User: My target is a DUF1801 domain-containing protein from Chloroflexota, possibly a single domain of it, and my binder is a nanobody. What is the site like?

Target: MTEARLEATFQALRELLVPFVSQLELEADDAAEYSLDTPHIQSNRKRLFFGAVRQASRYVSYHLMPVYTDPDLLDGISPQLRKRMQGKSCFNLREPDRELIDELRELTASAFERYREKGYLEPRPLT

Starting nanobody: DVQLVESGGGLVQPGGSLRLSCAASESIFKRFGMAWYRQGPGEQRELVAVIHRKGKTRYADSVKGRFTISRDNAKNMVYLLMSNLRPEDTAVYYCNRLAGGPWGQGTQVTVSS

A model of the two together, with the target as the first chain:
């Protein structure tokens, strides 16, 4: 039961990222992880991370890097979603709560648009 | 699969006002924040205004104080009230879910004397 609930949670959260793959770089896609980077190359020569869903033993973690760099994206999230946060950019879920999934869907879209506005969907020329 | 219908565009003089409307499917409307985008000739589509499911709004700097986005959840409608229009607001305006696609035909706004 717990395994099936965690897998359903993983799939529900993965679906929040899938719509963005055509504009981002797919870094992992397996039973335990779905991860997207931007095409933007940072000064350390690595692509800027966007977000991921990762299966853990007792929960599924949803990572959304733009909320770390721009914490104002978190303004107005519900107390229930805020209680699921671990650190500054990760949300831990154990079941596919429809209201939390809907909030994360909207937050993910806001995060993506913030990265677009900052120019992170464009590769920088390397000279 | 037509899910978004924009309307209300037209020709207006500088300083004028115009209200754009967007009909969206219930499935899009209840699950997403909604946004208006615009695209001028030869330009990339740019975000103009956002309204979240619970009513929080955000605007591009170029339109702050002049444009107002609103939503009517009962009718699945999004509106953009544009005031004090300028020639540089001339564009095709598109409605969509935030960070979305595919796009409708949009509605043309032309600001010219």
């Amino acid at each position: 039961m717990t395994e099936a609930r965690l897998e359903a949670t993983f799939q529900a959260l993965r679906e929040l990222l899938v719509p963005f793959v055509s504009q981002l770089e797919l870094e992992a896609d397996d039973a335990a992880e779905y991860s997207l980077d931007t095409p933007h190359i940072q000064s350390n020569r690595k692509r800027l991370f966007f977000g991921a869903v990762r299966q853990a033993s007792r929960y599924v973690s949803y990572h959304l890097m733009p909320v770390y760099t721009d914490p104002d994206l978190l303004d107005g999230i519900s107390p229930q979603l805020r209680k699921r946060m671990q650190g500054k950019s990760c949300f831990n879920l154990r079941e596919p709560d429809r209201e939390l999934i809907d909030e994360l869907r909207e937050l993910t879209a806001s995060a993506f648009e913030r990265y677009r506005e900052k120019g992170y969907l464009e590769p920088r020329p390397l000279t | 699969d037509v899910q978004l219908v924009e309307s209300g565009g037209g020709l207006v003089q500088p300083g004028g006002s115009l209200r754009l409307s967007c009909a969206a499917s219930e499935s899009i409307f209840k699950r997403f924040g909604m946004a208006w985008y615009r695209q001028g000739p030869g330009e990339q589509r740019e975000l103009v205004a956002v309204i979240h499911r619970k009513g929080k709004t955000r605007y591009a700097d170029s339109v702050k104080g002049r444009f107002t986005i609103s939503r009517d959840n009962a009718k699945n409608m999004v509106y953009l009230l544009m005031s004090n229009l300028r020639p540089e607001d001339t564009a095709v305006y598109y409605c969509n879910r935030l960070a979305g696609g595919p796009w409708g035909q949009g509605t043309q706004v032309t600001v010219s004397s």

Expert: The site is mostly helical and rich in acidic residues. All structures and binding effects here are predicted by computation, not measured. Numbering runs sequentially along each chain, without an antibody scheme.

In the binder's CDR2, His52 and Arg53 engage target Glu106, while Arg58 pairs with target Glu117. Phe32 in CDR1 rests against target Arg105, and framework Tyr37 hydrogen-bonds to target Glu113. From CDR3, Leu98 and Ala99 cover the patch around target Ala109.

User: What does R31S do in CDR1?

Expert: It is predicted to diminish binding sharply. Binder Arg31 sits near target Arg105, so removing its charge might seem helpful, yet the serine design has no reliable pose. The starting contacts do not explain the loss.

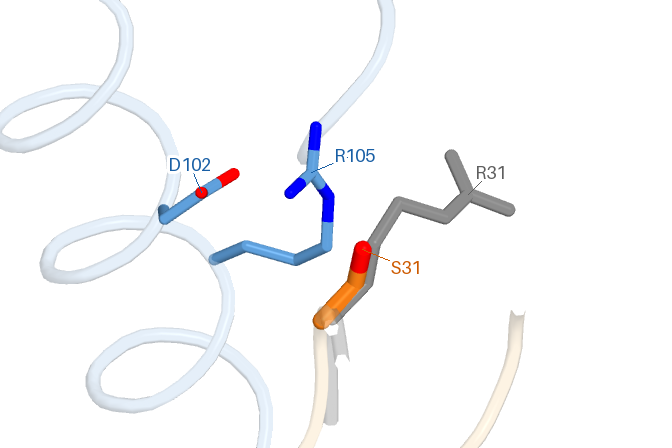
R31S, with the old side chain in gray, the new one in orange, and target Asp102 and Arg105 in blue. Here and below, any dashes link polar atoms that lie close in one sampled model; the text goes by what most predictions agree on, which may be fewer bonds.

User: What about G33K in the same loop?

Expert: Predicted affinity falls steeply. Binder Gly33 only grazes target Glu106. Lysine could in principle pair with that acid, but no dependable complex emerges, perhaps because it is too long for the space.

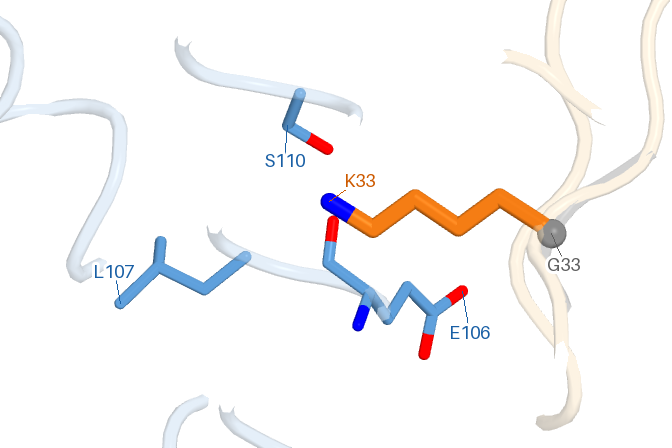
G33K overlaid on the earlier pose, beside target Glu106, Leu107 and Ser110.

User: And K54E in CDR2?

Expert: This substitution is computed to be unfavorable. Binder Lys54 makes only glancing contact with target Glu103, and the glutamate design cannot be placed with confidence. A negative charge is plausibly repelled by this acidic surface.

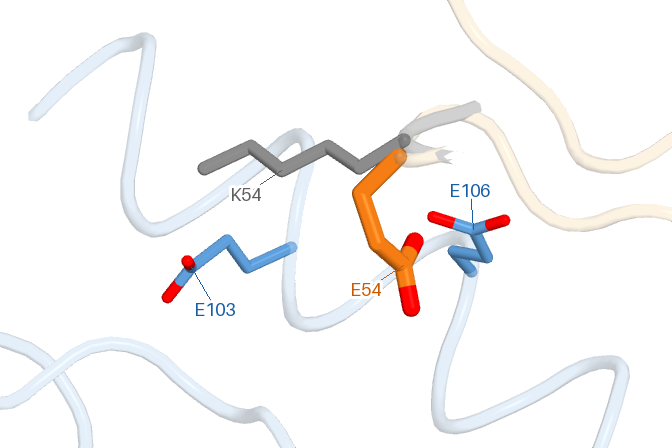
K54E overlaid on the earlier pose, near target Glu103 and Glu106.

User: How does G33Q fare?

Expert: Predicted affinity falls far below that of the starting design. Glutamine puts a long, neutral side chain where glycine skims target Glu106, and the pose becomes uncertain. Crowding would account for both this result and the lysine one.

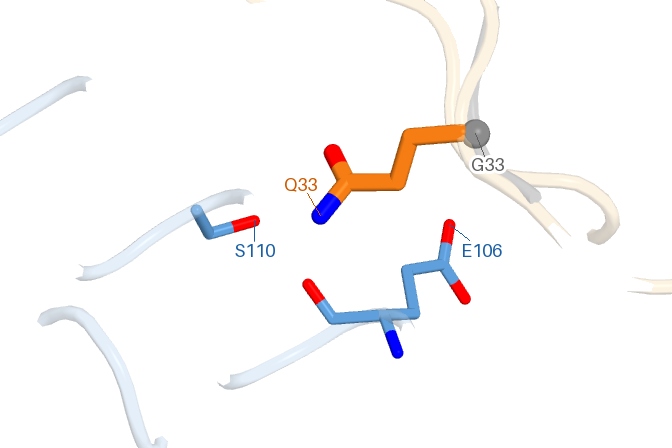
G33Q overlaid on the earlier pose, with target Glu106 and Ser110.

User: What happens with R53A in CDR2?

Expert: It is predicted to diminish binding greatly. Binder Arg53 lies against target Asp102 and Glu106, making both a salt bridge and a backbone hydrogen bond with Glu106. Alanine yields no convincing pose, probably because it lacks the reach and the charge.

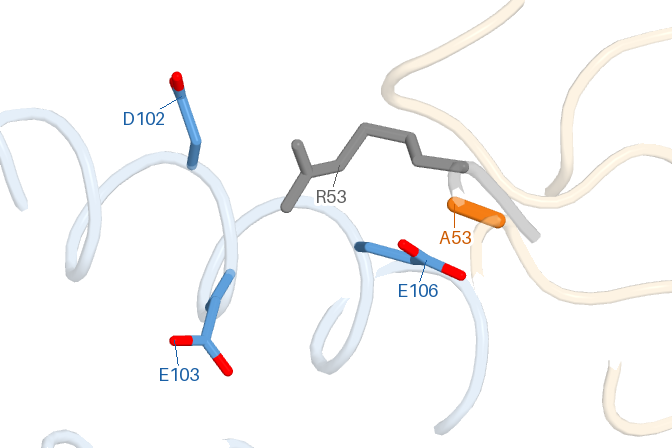
R53A with target Asp102, Glu103 and Glu106.

User: And K56R, further along that loop?

Expert: Predicted affinity is essentially unchanged. Binder Lys56 brushes target Asp72 and Asp75, whereas arginine settles against target Gly76. Exchanging one positive side chain for another seems to matter little here, and the substitution is not kept.

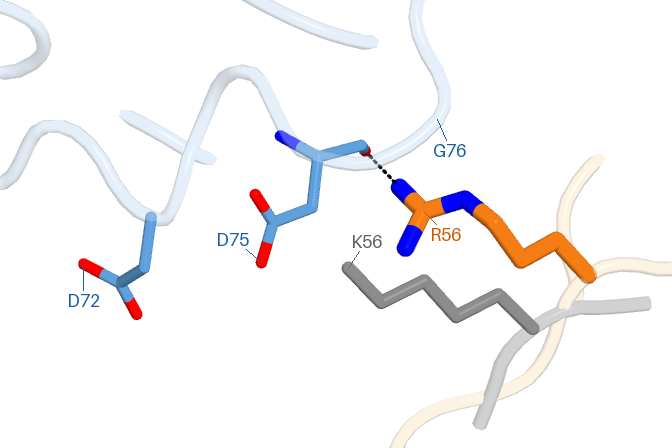
K56R with target Asp72, Asp75 and Gly76.

User: What does R53K do?

Expert: It is computed to be strongly unfavorable. Lysine keeps the charge but gives no trustworthy pose. Arginine's longer reach and flat guanidinium group may be what suits target Asp102 and Glu106.

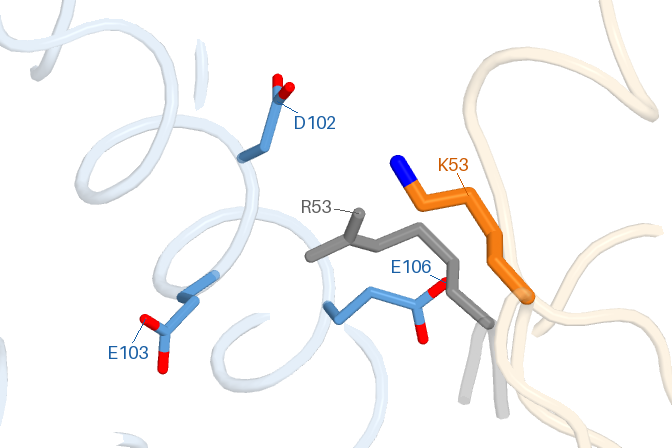
R53K beside target Asp102, Glu103 and Glu106.

User: How about G33Y?

Expert: Predicted affinity falls sharply. An aromatic ring replaces the glycine next to target Glu106, and no clear binding arrangement remains. Excess bulk is again a likely cause.

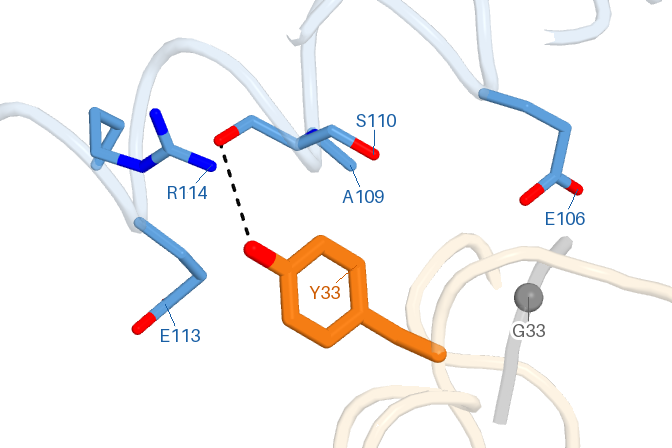
G33Y with target Glu106, Ala109, Ser110, Glu113 and Arg114.

User: And G33A?

Expert: It is predicted to boost binding greatly. Where glycine hardly reaches target Glu106, alanine's methyl group sits against it. It probably fills a gap too small for lysine, glutamine or tyrosine, and may also stiffen the loop. This becomes the best design so far, and Ala33 is carried forward.

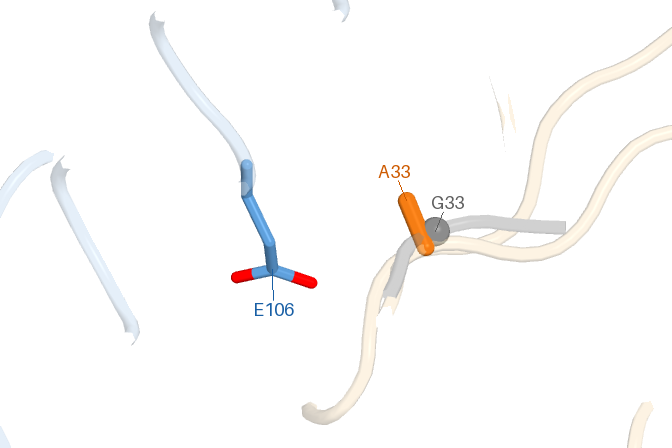
G33A next to target Glu106.

User: On that background, what does R53M do?

Expert: It is computed to be highly unfavorable. In the best design so far, binder Arg53 forms salt bridges with both target Glu99 and Glu106. Methionine is long but uncharged, so it can replace neither, which may be why its pose is unresolved.

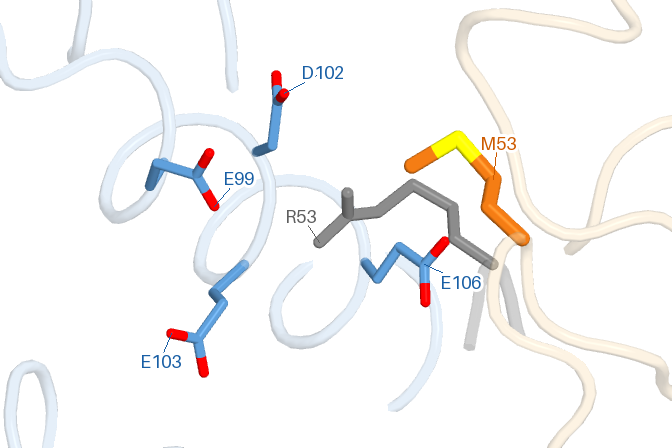
R53M with target Glu99, Asp102, Glu103 and Glu106.

User: What about L98E in CDR3?

Expert: Predicted affinity falls a long way. Binder Leu98 nestles against target Ala109, Ser110 and Glu113, while the glutamate design has no reliable placement. It likely sacrifices nonpolar packing and brings a repelling charge near Glu113.

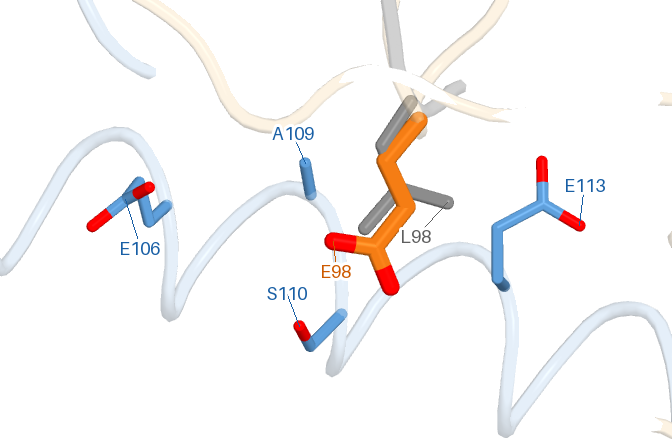
L98E overlaid on the earlier pose, with target Glu106, Ala109, Ser110 and Glu113.

User: How does R31W compare?

Expert: It is predicted to diminish binding severely. With Ala33 present, binder Arg31 forms a salt bridge with target Asp102 and leans on target Arg105 despite their shared charge. Tryptophan gives no dependable pose. Since serine also fares poorly, a long, positive side chain may suit these acidic surroundings.

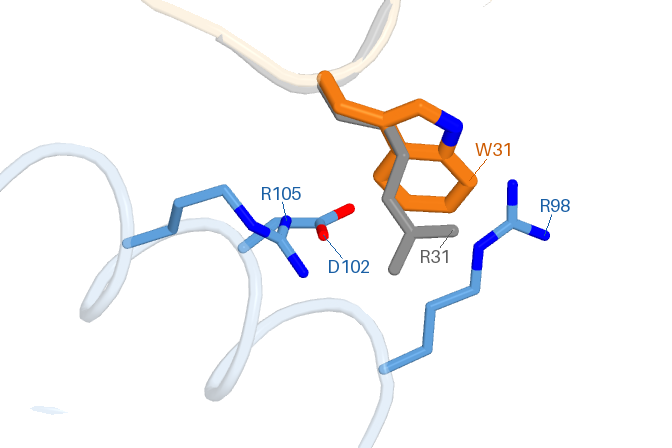
R31W overlaid on the earlier pose, near target Arg98, Asp102 and Arg105.

User: And R53L?

Expert: Predicted affinity falls heavily. Leucine retains the backbone hydrogen bond and packing with target Glu106, and binder His52 gains a hydrogen bond to that residue. However, both salt bridges and the contact with target Asp102 disappear, which suggests that the remaining contacts cannot make up for them.

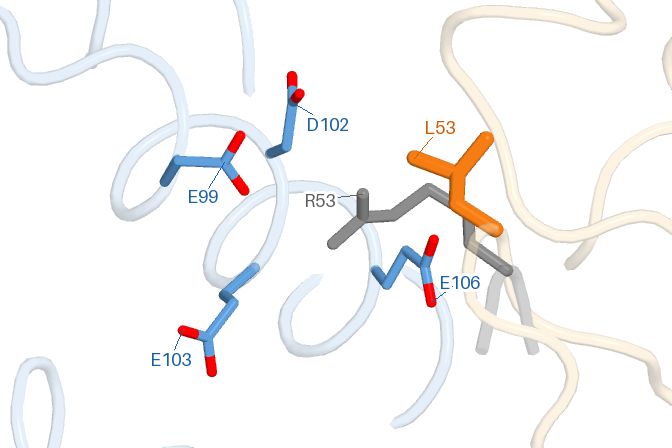
R53L among target Glu99, Asp102, Glu103 and Glu106.

User: What is the effect of L98T?

Expert: It is computed to be very unfavorable, and the pose is uncertain. Threonine is shorter and more polar than leucine, so it probably cannot cover target Ala109, Ser110 and Glu113 in the same way.

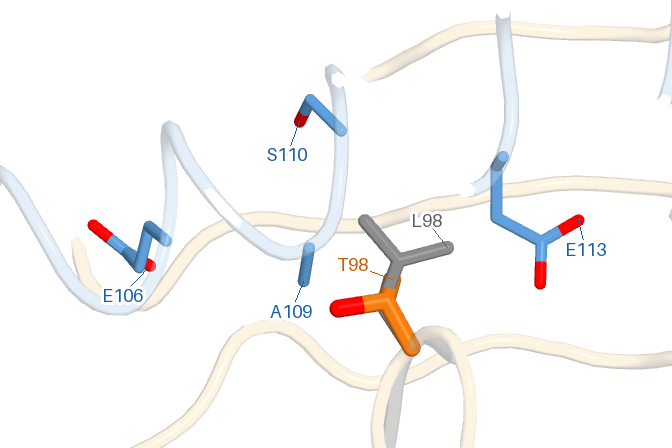
L98T overlaid on the earlier pose, beside target Glu106, Ala109, Ser110 and Glu113.

User: And L98V?

Expert: Predicted affinity falls steeply. Valine is nonpolar, yet it yields no convincing complex. Hydrophobicity alone seems insufficient to reproduce leucine's fit around target Ala109.

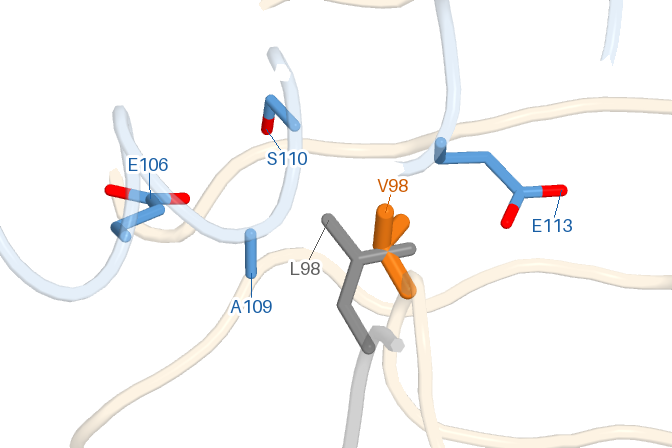
L98V with target Glu106, Ala109, Ser110 and Glu113.

User: What about L98I?

Expert: It is predicted to diminish binding greatly. Isoleucine matches leucine in size but cannot be confidently placed on the same patch. Like threonine and valine, it branches right beside the backbone, so shape probably matters here.

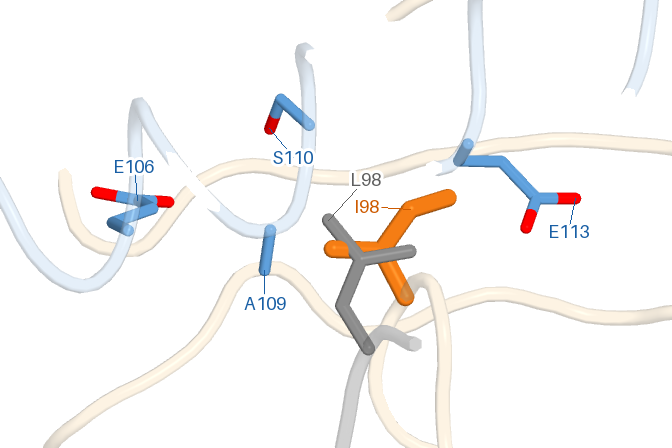
L98I near target Glu106, Ala109, Ser110 and Glu113.

User: How does R58F in CDR2 fare?

Expert: This substitution is computed to be strongly unfavorable. Binder Arg58 forms a salt bridge with target Glu117 while lying near the positive target Arg114. Phenylalanine leaves the pose in doubt, suggesting that the bridge outweighs any repulsion.

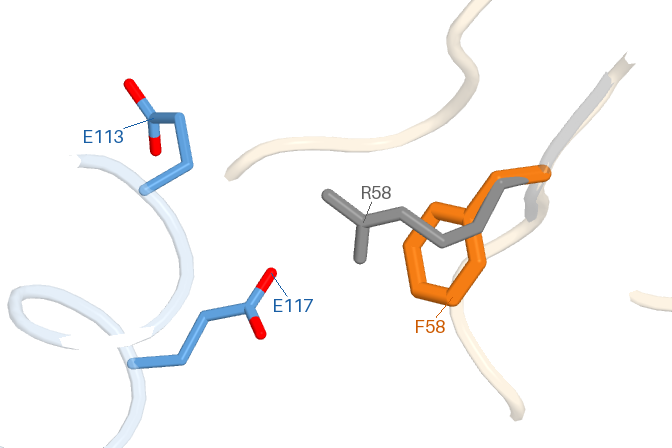
R58F overlaid on the earlier pose, with target Glu113 and Glu117.

User: What does M34L do in CDR1?

Expert: Predicted affinity rises. Neither methionine nor leucine makes lasting contact with the target, but binder His52 regains its hydrogen bond to target Glu106. The effect may be indirect, through packing within the nanobody. Leu34 is kept in the new best design so far.

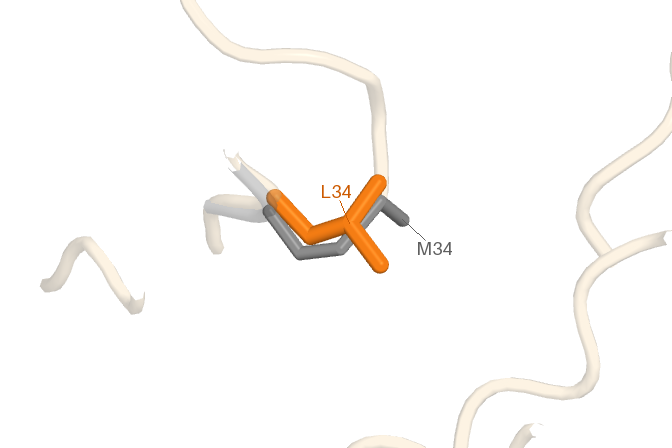
M34L, with no target residue close enough to be drawn.

User: Which design is best overall?

Expert: The one combining G33A and M34L. Its predicted affinity is far above that of the start, and its interface is modelled with confidence.

Its sequence: DVQLVESGGGLVQPGGSLRLSCAASESIFKRFALAWYRQGPGEQRELVAVIHRKGKTRYADSVKGRFTISRDNAKNMVYLLMSNLRPEDTAVYYCNRLAGGPWGQGTQVTVSS

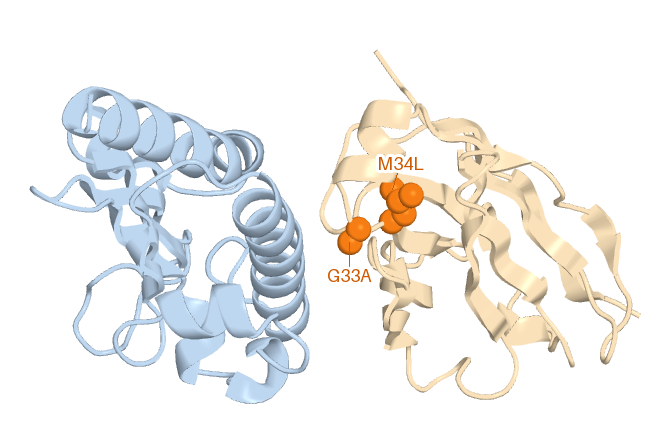
The whole complex, with the target in pale blue, the binder in pale orange, and the G33A and M34L side chains as orange spheres.

User: What does this target want from a binder?

Expert: The predictions favor positive side chains facing its acidic helical surface. Binder position 53 calls for arginine, which bridges target Glu99 and Glu106 and which even lysine fails to replace. Binder Arg58 pairs with target Glu117, and in the best design Lys54 pairs with target Glu99. Arginine is also preferred at binder position 31, where it ends up lying against target Arg105 with a backbone hydrogen bond. Position 56 accepts lysine or arginine.

They also favor a close fit: alanine at binder position 33 against target Glu106, leucine at 98 over target Ala109, Ser110 and Glu113, and leucine at 34 in apparent support. Binder Phe32, Tyr37, His52 and Ala99 add contacts, though no substitution tests them.

The changes to avoid, by these predictions, are long or bulky side chains at binder position 33, acids at 54 or 98, branching next to the backbone at 98, and loss of the arginines at 31, 53 and 58.